Client: Which surface of the target does this antibody Fv cover? The target is a DinB-like domain-containing protein from Sphaerobacter.

Target sequence: MHADNGLIERIETYWRELLKALEGIPEEHWLVPGAVGDWSVKDLLVHIAYWDADADARVRRIMAGKSPELPEDSSWEVHSVEAVAQRADWSLERAWSNLHETHAAMLATLQAAREAGTVIPPGVIDNCTYNHYAEHIADLHAYRERLGR

Starting design: VH: QVQLQQSGPGLVKPSQTLSLTCGISGDSITNEHSLWNWLRQSPSRGLEWLGRTYLNVRWKNDYAVSMKSRITINPDTSRNQFSLQLNSVTPEDTAVYYCARMPNKNYNRIDIALDVWGRGTLVTVSS VL: QSVLTQPPSASGTPGQRVTISCSGSSSNIGLFPVNWYQQVPGKPPKLLIYYNNKRASGVSDRFSGSKSGTSASLAISGLQSEDEADYYCEALDSKTKAYVFGGGTKLTVL

Modelled complex:
Amino acid sequence: MHADNGLIERIETYWRELLKALEGIPEEHWLVPGAVGDWSVKDLLVHIAYWDADADARVRRIMAGKSPELPEDSSWEVHSVEAVAQRADWSLERAWSNLHETHAAMLATLQAAREAGTVIPPGVIDNCTYNHYAEHIADLHAYRERLGR
Amino acid sequence: QVQLQQSGPGLVKPSQTLSLTCGISGDSITNEHSLWNWLRQSPSRGLEWLGRTYLNVRWKNDYAVSMKSRITINPDTSRNQFSLQLNSVTPEDTAVYYCARMPNKNYNRIDIALDVWGRGTLVTVSS
Amino acid sequence: QSVLTQPPSASGTPGQRVTISCSGSSSNIGLFPVNWYQQVPGKPPKLLIYYNNKRASGVSDRFSGSKSGTSASLAISGLQSEDEADYYCEALDSKTKAYVFGGGTKLTVL
Repeated sequence: MHADNGLIERIETYWRELLKALEGIPEEHWLVPGAVGDWSVKDLLVHIAYWDADADARVRRIMAGKSPELPEDSSWEVHSVEAVAQRADWSLERAWSNLHETHAAMLATLQAAREAGTVIPPGVIDNCTYNHYAEHIADLHAYRERLGR
Repeated sequence: QVQLQQSGPGLVKPSQTLSLTCGISGDSITNEHSLWNWLRQSPSRGLEWLGRTYLNVRWKNDYAVSMKSRITINPDTSRNQFSLQLNSVTPEDTAVYYCARMPNKNYNRIDIALDVWGRGTLVTVSS
Repeated sequence: QSVLTQPPSASGTPGQRVTISCSGSSSNIGLFPVNWYQQVPGKPPKLLIYYNNKRASGVSDRFSGSKSGTSASLAISGLQSEDEADYYCEALDSKTKAYVFGGGTKLTVL
């Protein structure tokens, strides 16, 4: 039993549901703008990966004895939009690989933190990970309904 | 229906602290899908966003860079209110001050706009 | 001086279509959604359009918004006397980390 009381398990549970929601969208639609606001599904993959990487960086700082606060830690709206804009020319294949590689790296860091007995305070990664996945699961379900199934 | 009720003094002397309160009905200050904002409007500067407070697992603040050294926005969960304190005011801080809500249902920026506004409070900074 | 640039005034006659422009930069409108507010004299601003082109609840379909590059536009079709108001555009700005507004456009219905 670990000090974070099932954080990794919660993240993995919502991650699996996110992947199921993505499978519900035919791949020919993944480059079409409008899945979430102006974003395509590909843009959404980039966005989710960015916040998984943000979570990974915060946990690595805690493990190094530093504050989980990152430089320029405000304005999540700015970071989200800039990350997608900066990667607008990525292929779907690159976005998909980056999503899985980033998530796997974050999980490896979380597992190392648990083995080391590192405490991750509430509010540090919750909204970058499982809460974030939950919101986009709902967005993808709404998109699937708009596509007319 | 969400409504915002502002209160506070309309006259403040230079170098003092401007202090306003915004009461909330029809929503909760602890609703994690609502962001609670202060703005002001003057003839010379137009509409200005000053900052916000919100609950995102813990309480957080975002302040306009130009205001960051003087501004404090605090929730009061027991009264379902939030406050503005602006330190060291000058006559250039004379404006109509508004509180306003931003709904943030998806953390993805789709619904981030000021959808409910208070009626405004004129604050004059004068000797 | 406002960060977003709007014409200070616009006018039209009842039934006409009027557009109000809003010009920004790559750090605001070029990256972030544009919102539009209507302000009748003596009242607070009221949300009209959000996320470039979406109408707020209760807003007539005579109002529409669009965005292209670093500029946005509000269009009002079938102009009516109650449309006489000030109109403001707004967007987040990445440099100041603040929501920035246009200077407002006073619409007169002739």

Consultant: It covers several helices and neighboring loops, including the stretches around Val36, Glu77 and Asn127. Structures and binding changes alike come from computer predictions, not laboratory measurements. Numbering is sequential along each chain. Binder residues carry VH or VL, and unprefixed residues are the target's.

Client: What does the first trial, VH V57W in CDR-H2, do?

Consultant: It is predicted to improve binding greatly. VH Val57 touches only Gly123, whereas tryptophan spans Pro68, Gly123 and Val124. Its broad ring probably covers a nonpolar patch that valine leaves exposed. This variant becomes the parent sequence, the best so far, on which further mutations are built and judged.

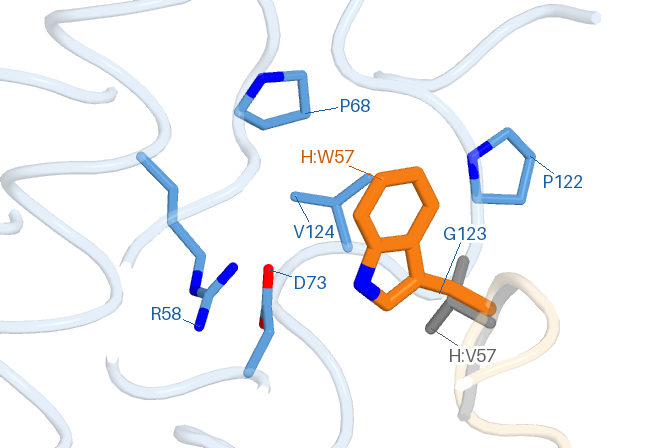
VH V57W near Pro68, Gly123 and Val124, with the old binder overlaid on the new pose, the old side chain gray, the new one orange and target residues blue. Here and below, any dashes link polar atoms that lie close in one sampled model; the text goes by what most predictions agree on, which may be fewer bonds.

Client: And VH Y107F, in CDR-H3?

Consultant: Predicted binding is essentially unchanged, so tyrosine stays. It lies against Asn127 and Asn131, while phenylalanine meets Asn127 and Trp76, with a backbone hydrogen bond to the latter. The exchanged contacts may roughly balance.

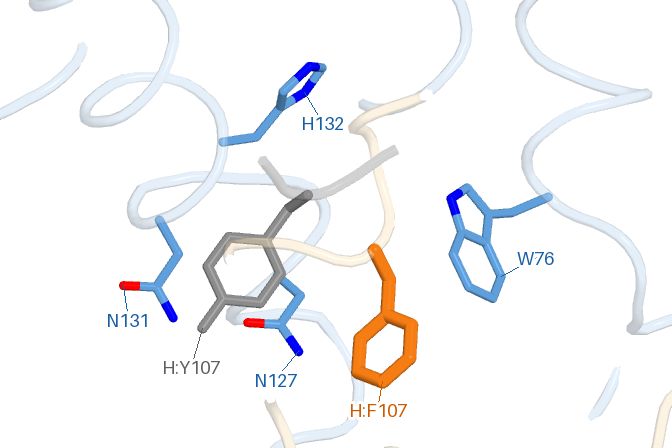
VH Y107F among Trp76, Asn127, Asn131 and His132.

Client: What about VH R109P, in the same loop?

Consultant: That mutation is computed to be favorable, and it joins the parent sequence. Arginine's contact with Glu135 and salt bridge to Asp139 give way to proline resting on Trp39. Nearby, VH Lys105 reaches Glu135 and VH Tyr107 gains a backbone hydrogen bond to His47, though some contacts with Trp76 and Trp51 disappear. Proline restricts the backbone and may favor a better-fitting loop shape.

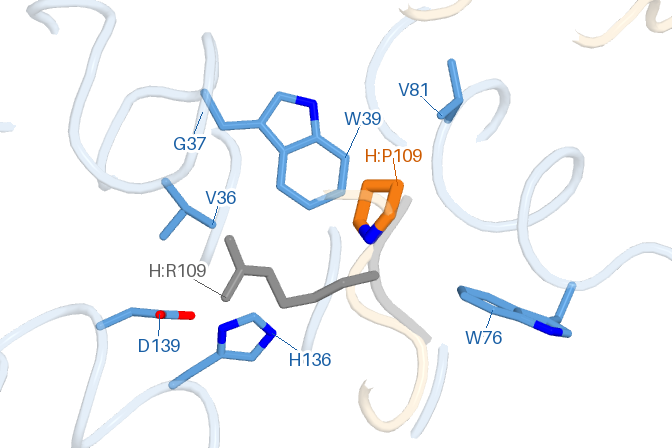
VH R109P with Trp39, Trp76 and Asp139 nearby.

Client: How does VH N56D in CDR-H2 fare?

Consultant: It is about as likely to bind, by the model, and is not kept. Asparagine and aspartate both hydrogen-bond to Asn127, so the added charge seems to matter little.

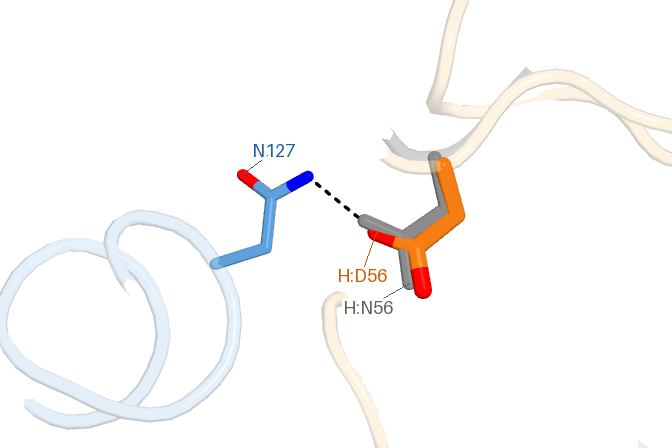
VH N56D beside Asn127.

Client: What happens with VH W57L plus VL Y51H in CDR-L2?

Consultant: Predicted binding is sharply reduced, and neither is retained. Leucine holds Val124 but loses Pro68 and Gly123. Histidine preserves tyrosine's Gly37 contact and hydrogen bond to the Asp38 backbone, but no longer packs against Asp38. VH Asn56 also loses its bond to Asn127. Uncovering the nonpolar patch is a plausible cause, though this trial cannot separate the mutations.

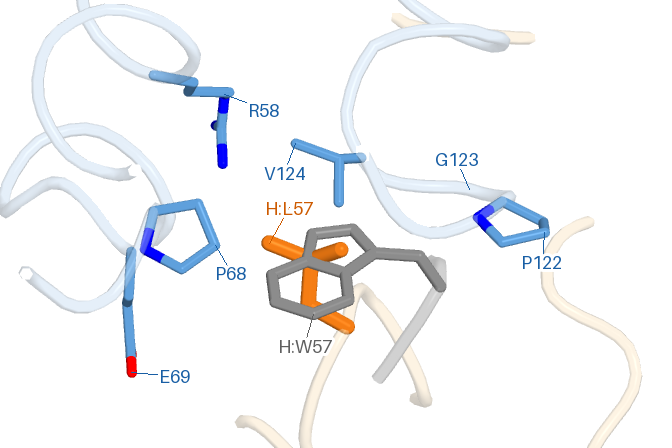
VH W57L near Pro68, Gly123 and Val124.

Client: And VH W57Q with VH Y107W?

Consultant: The pair is expected to hurt badly, so the parent sequence stands. Glutamine touches Gly123, Asp126 and Asn127, leaving Pro68 and Val124. In the current parent sequence, VH Tyr107 nestles among Trp51, Trp76, Asn127, Cys128 and His132, with backbone hydrogen bonds to His47 and Ser80. Tryptophan there keeps only Trp76. It may be too bulky, and glutamine too polar for its patch, but their shares are unknown.

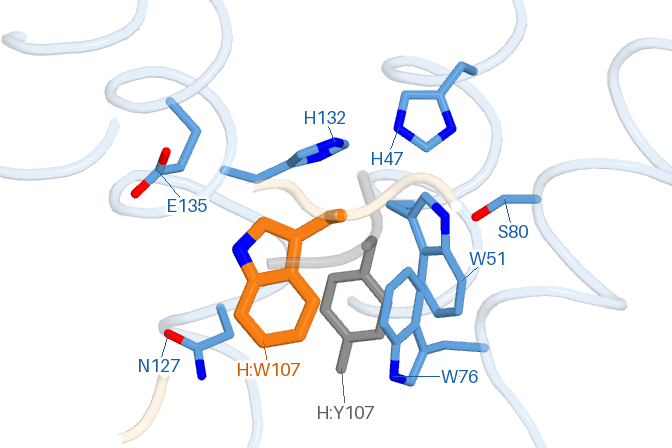
VH Y107W with Trp51, Trp76, Ser80 and His132.

Client: What does VL Y99N in CDR-L3 do?

Consultant: It is predicted to impair binding and is dropped. Tyrosine hydrogen-bonds to Glu77, whereas asparagine makes no steady target contact, probably because it is too short. VL Leu92 also loses contact with Val78.

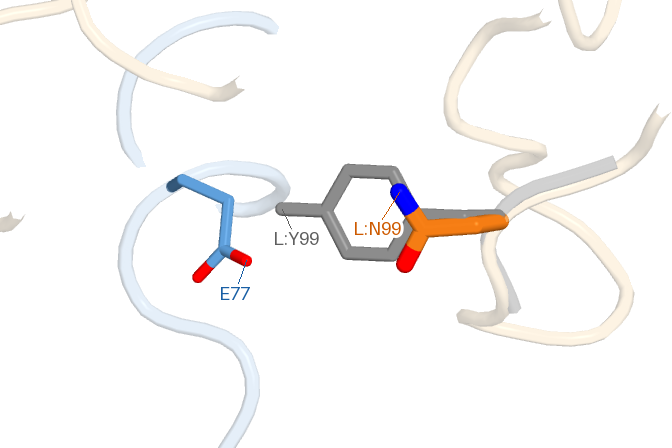
VL Y99N and the target's Glu77.

Client: How about VH K105R and VH N108I, both in CDR-H3?

Consultant: Together they are expected to help, and both enter the parent sequence. Where lysine rests against Glu135, arginine forms salt bridges with Glu135 and Asp139. Isoleucine gives up asparagine's hydrogen bond to Asp139, keeps His136 and adds Val36 and Trp39. Charge pairing, nonpolar burial or both could explain the gain.

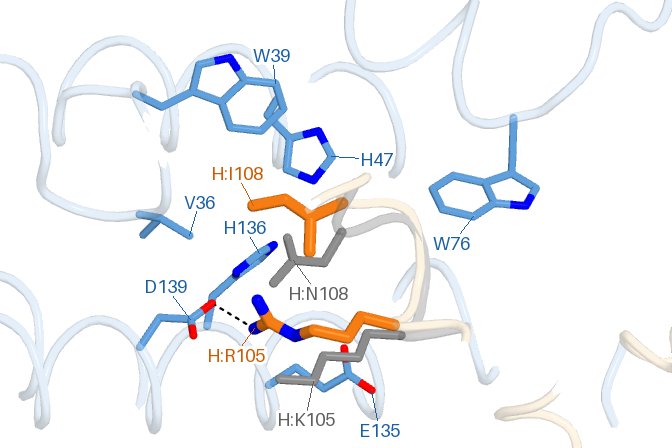
VH K105R and VH N108I near Val36, Trp39, Glu135, His136 and Asp139.

Client: What comes of VH K60N in CDR-H2 with VL Y99F?

Consultant: The combination is computed to be about neutral and is not adopted. Replacing lysine removes a salt bridge to Glu69 but also a close approach to the like-charged target Arg58, effects that may cancel. Asparagine only grazes Asp73. Phenylalanine loses the hydrogen bond to Glu77 and hardly reaches it. Set beside VL Y99N, this hints that the ring matters more than the hydroxyl, although the accompanying mutation clouds the comparison.

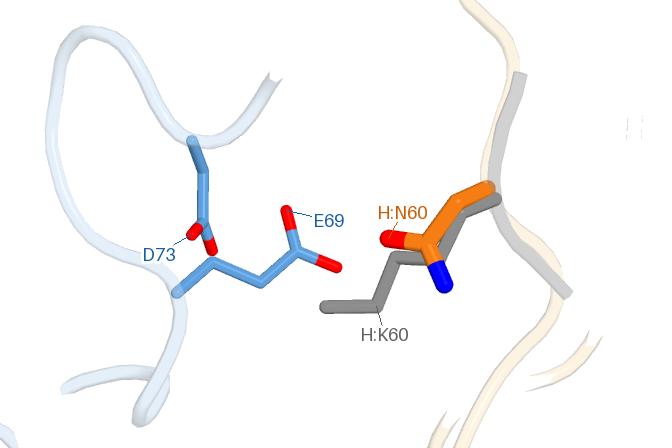
VH K60N near Glu69 and Asp73.

Client: And VH N106Q in CDR-H3 with VL Y51H?

Consultant: Predicted binding stays about level, and the parent sequence is retained. Glutamine keeps Asn127 but loses asparagine's packing and hydrogen bonds with Glu135, while histidine merely brushes Gly37 and Asp38. The contacts do not explain why these losses are tolerated. Still, the result suggests that VH W57L is the costlier partner in the earlier pairing with VL Y51H.

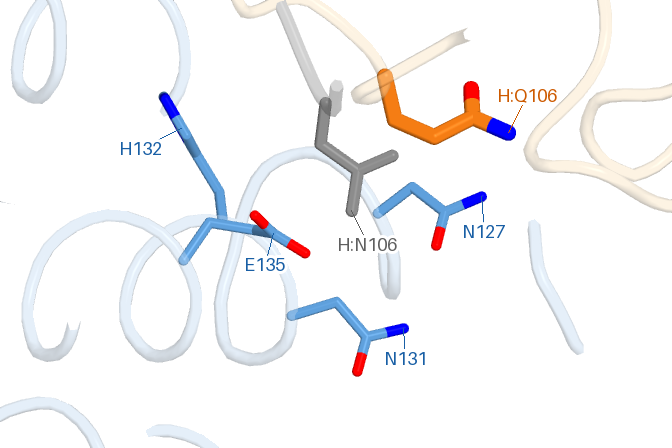
VH N106Q alongside Asn127, Asn131, His132 and Glu135.

Client: What is the effect of VH I112R in CDR-H3?

Consultant: This variant is less likely to bind, by the model, and is set aside. Arginine keeps isoleucine's Trp76 contact and adds a salt bridge to Glu77, while VH Lys60 loses its bridge to Glu69. Glu77 already pairs with VH Arg52 in the starting design, so another large cation may crowd the site.

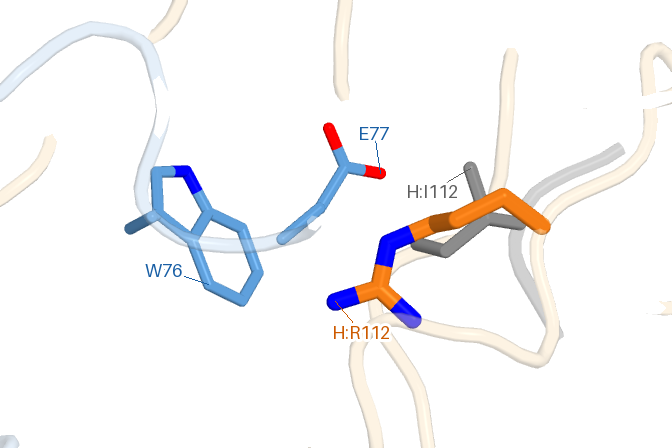
VH I112R beside Trp76 and Glu77.

Client: And VH Y107I?

Consultant: It is computed to be unfavorable, so tyrosine remains. Isoleucine preserves most contacts, including the backbone hydrogen bond to Ser80, but loses Asn127, and the hydrogen bonds of VH Asn106 rearrange. A flat ring probably fills this aromatic pocket better than a short, branched side chain.

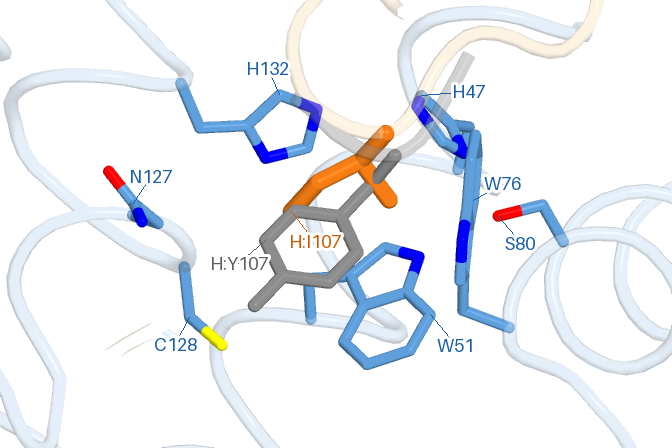
VH Y107I among Trp51, Trp76, Asn127, Cys128 and His132.

Client: What about VH N106F with VH I112N?

Consultant: Predicted binding is improved, and both are carried forward. Phenylalanine loses a side-chain hydrogen bond to Glu135 but keeps the backbone one, and lies across Asn131 as well as Asn127 and Glu135. VH Asn112 retains Trp76 and adds a hydrogen bond to Glu77. Broader packing and a compact, neutral partner for Glu77 may both contribute, but neither is tested alone.

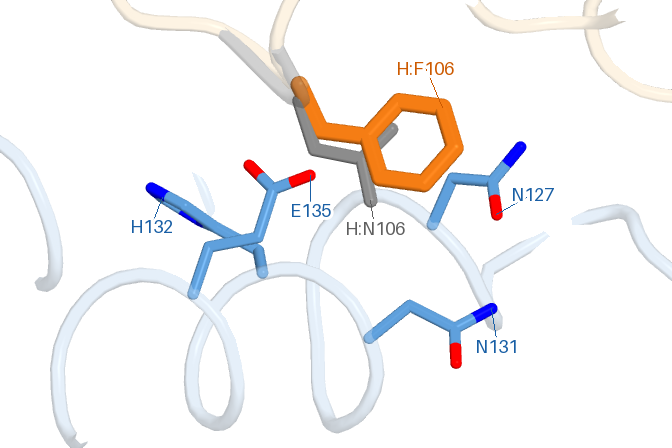
VH N106F near Asn127, Asn131, His132 and Glu135.

Client: How does VH R105Q compare?

Consultant: It is expected to make little difference, and arginine stays. The salt bridge to Asp139 disappears, and glutamine only skims Trp76, Glu135 and Asp139. That bridge therefore seems dispensable here, which points indirectly to VH N108I as the stronger part of the earlier pair.

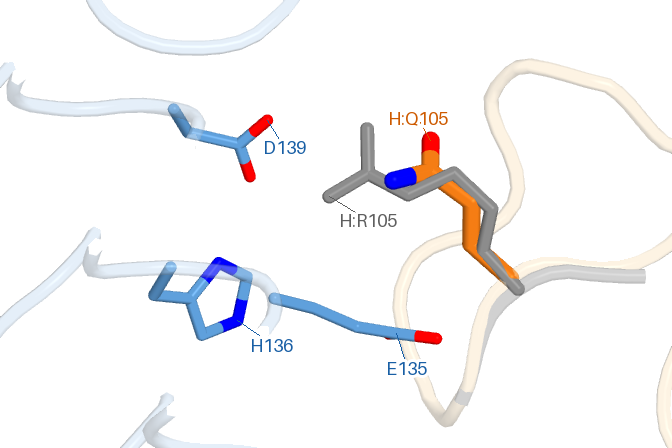
VH R105Q with Glu135, His136 and Asp139.

Client: Which design ranks best overall?

Consultant: The one carrying VH V57W, K105R, N106F, N108I, R109P and I112N, with VL unchanged. It is far more likely to bind than the start, by the model, and its interface is predicted with confidence.

Its sequence: VH: QVQLQQSGPGLVKPSQTLSLTCGISGDSITNEHSLWNWLRQSPSRGLEWLGRTYLNWRWKNDYAVSMKSRITINPDTSRNQFSLQLNSVTPEDTAVYYCARMPNRFYIPIDNALDVWGRGTLVTVSS VL: QSVLTQPPSASGTPGQRVTISCSGSSSNIGLFPVNWYQQVPGKPPKLLIYYNNKRASGVSDRFSGSKSGTSASLAISGLQSEDEADYYCEALDSKTKAYVFGGGTKLTVL

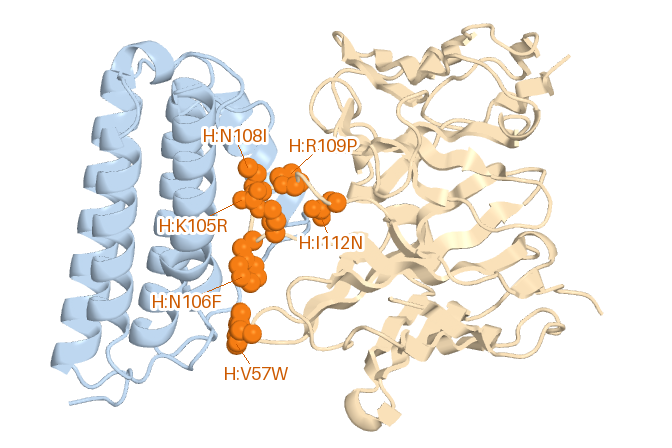
The whole final complex, with the target pale blue, the binder pale orange and side chains that differ from the start as orange spheres.

Client: So what does this target want from a binder?

Consultant: The predictions favor tryptophan at VH 57 over Pro68, Gly123 and Val124, proline at VH 109, and a tyrosine-sized ring at VH 107 among Trp51, Trp76 and His132. On evidence from paired mutations, they also favor a nonpolar side chain at VH 108, an aromatic at VH 106 and a small, neutral hydrogen-bond donor at VH 112. Around Glu77, the best design keeps the salt bridge from VH Arg52 and the ring of VL Tyr99.

They argue against shrinking VH 57 or VL 99, placing isoleucine or possibly tryptophan at VH 107, and putting arginine at VH 112. Charge at VH 56 or VH 105 makes little computed difference, so close fit appears to count for more here than extra salt bridges.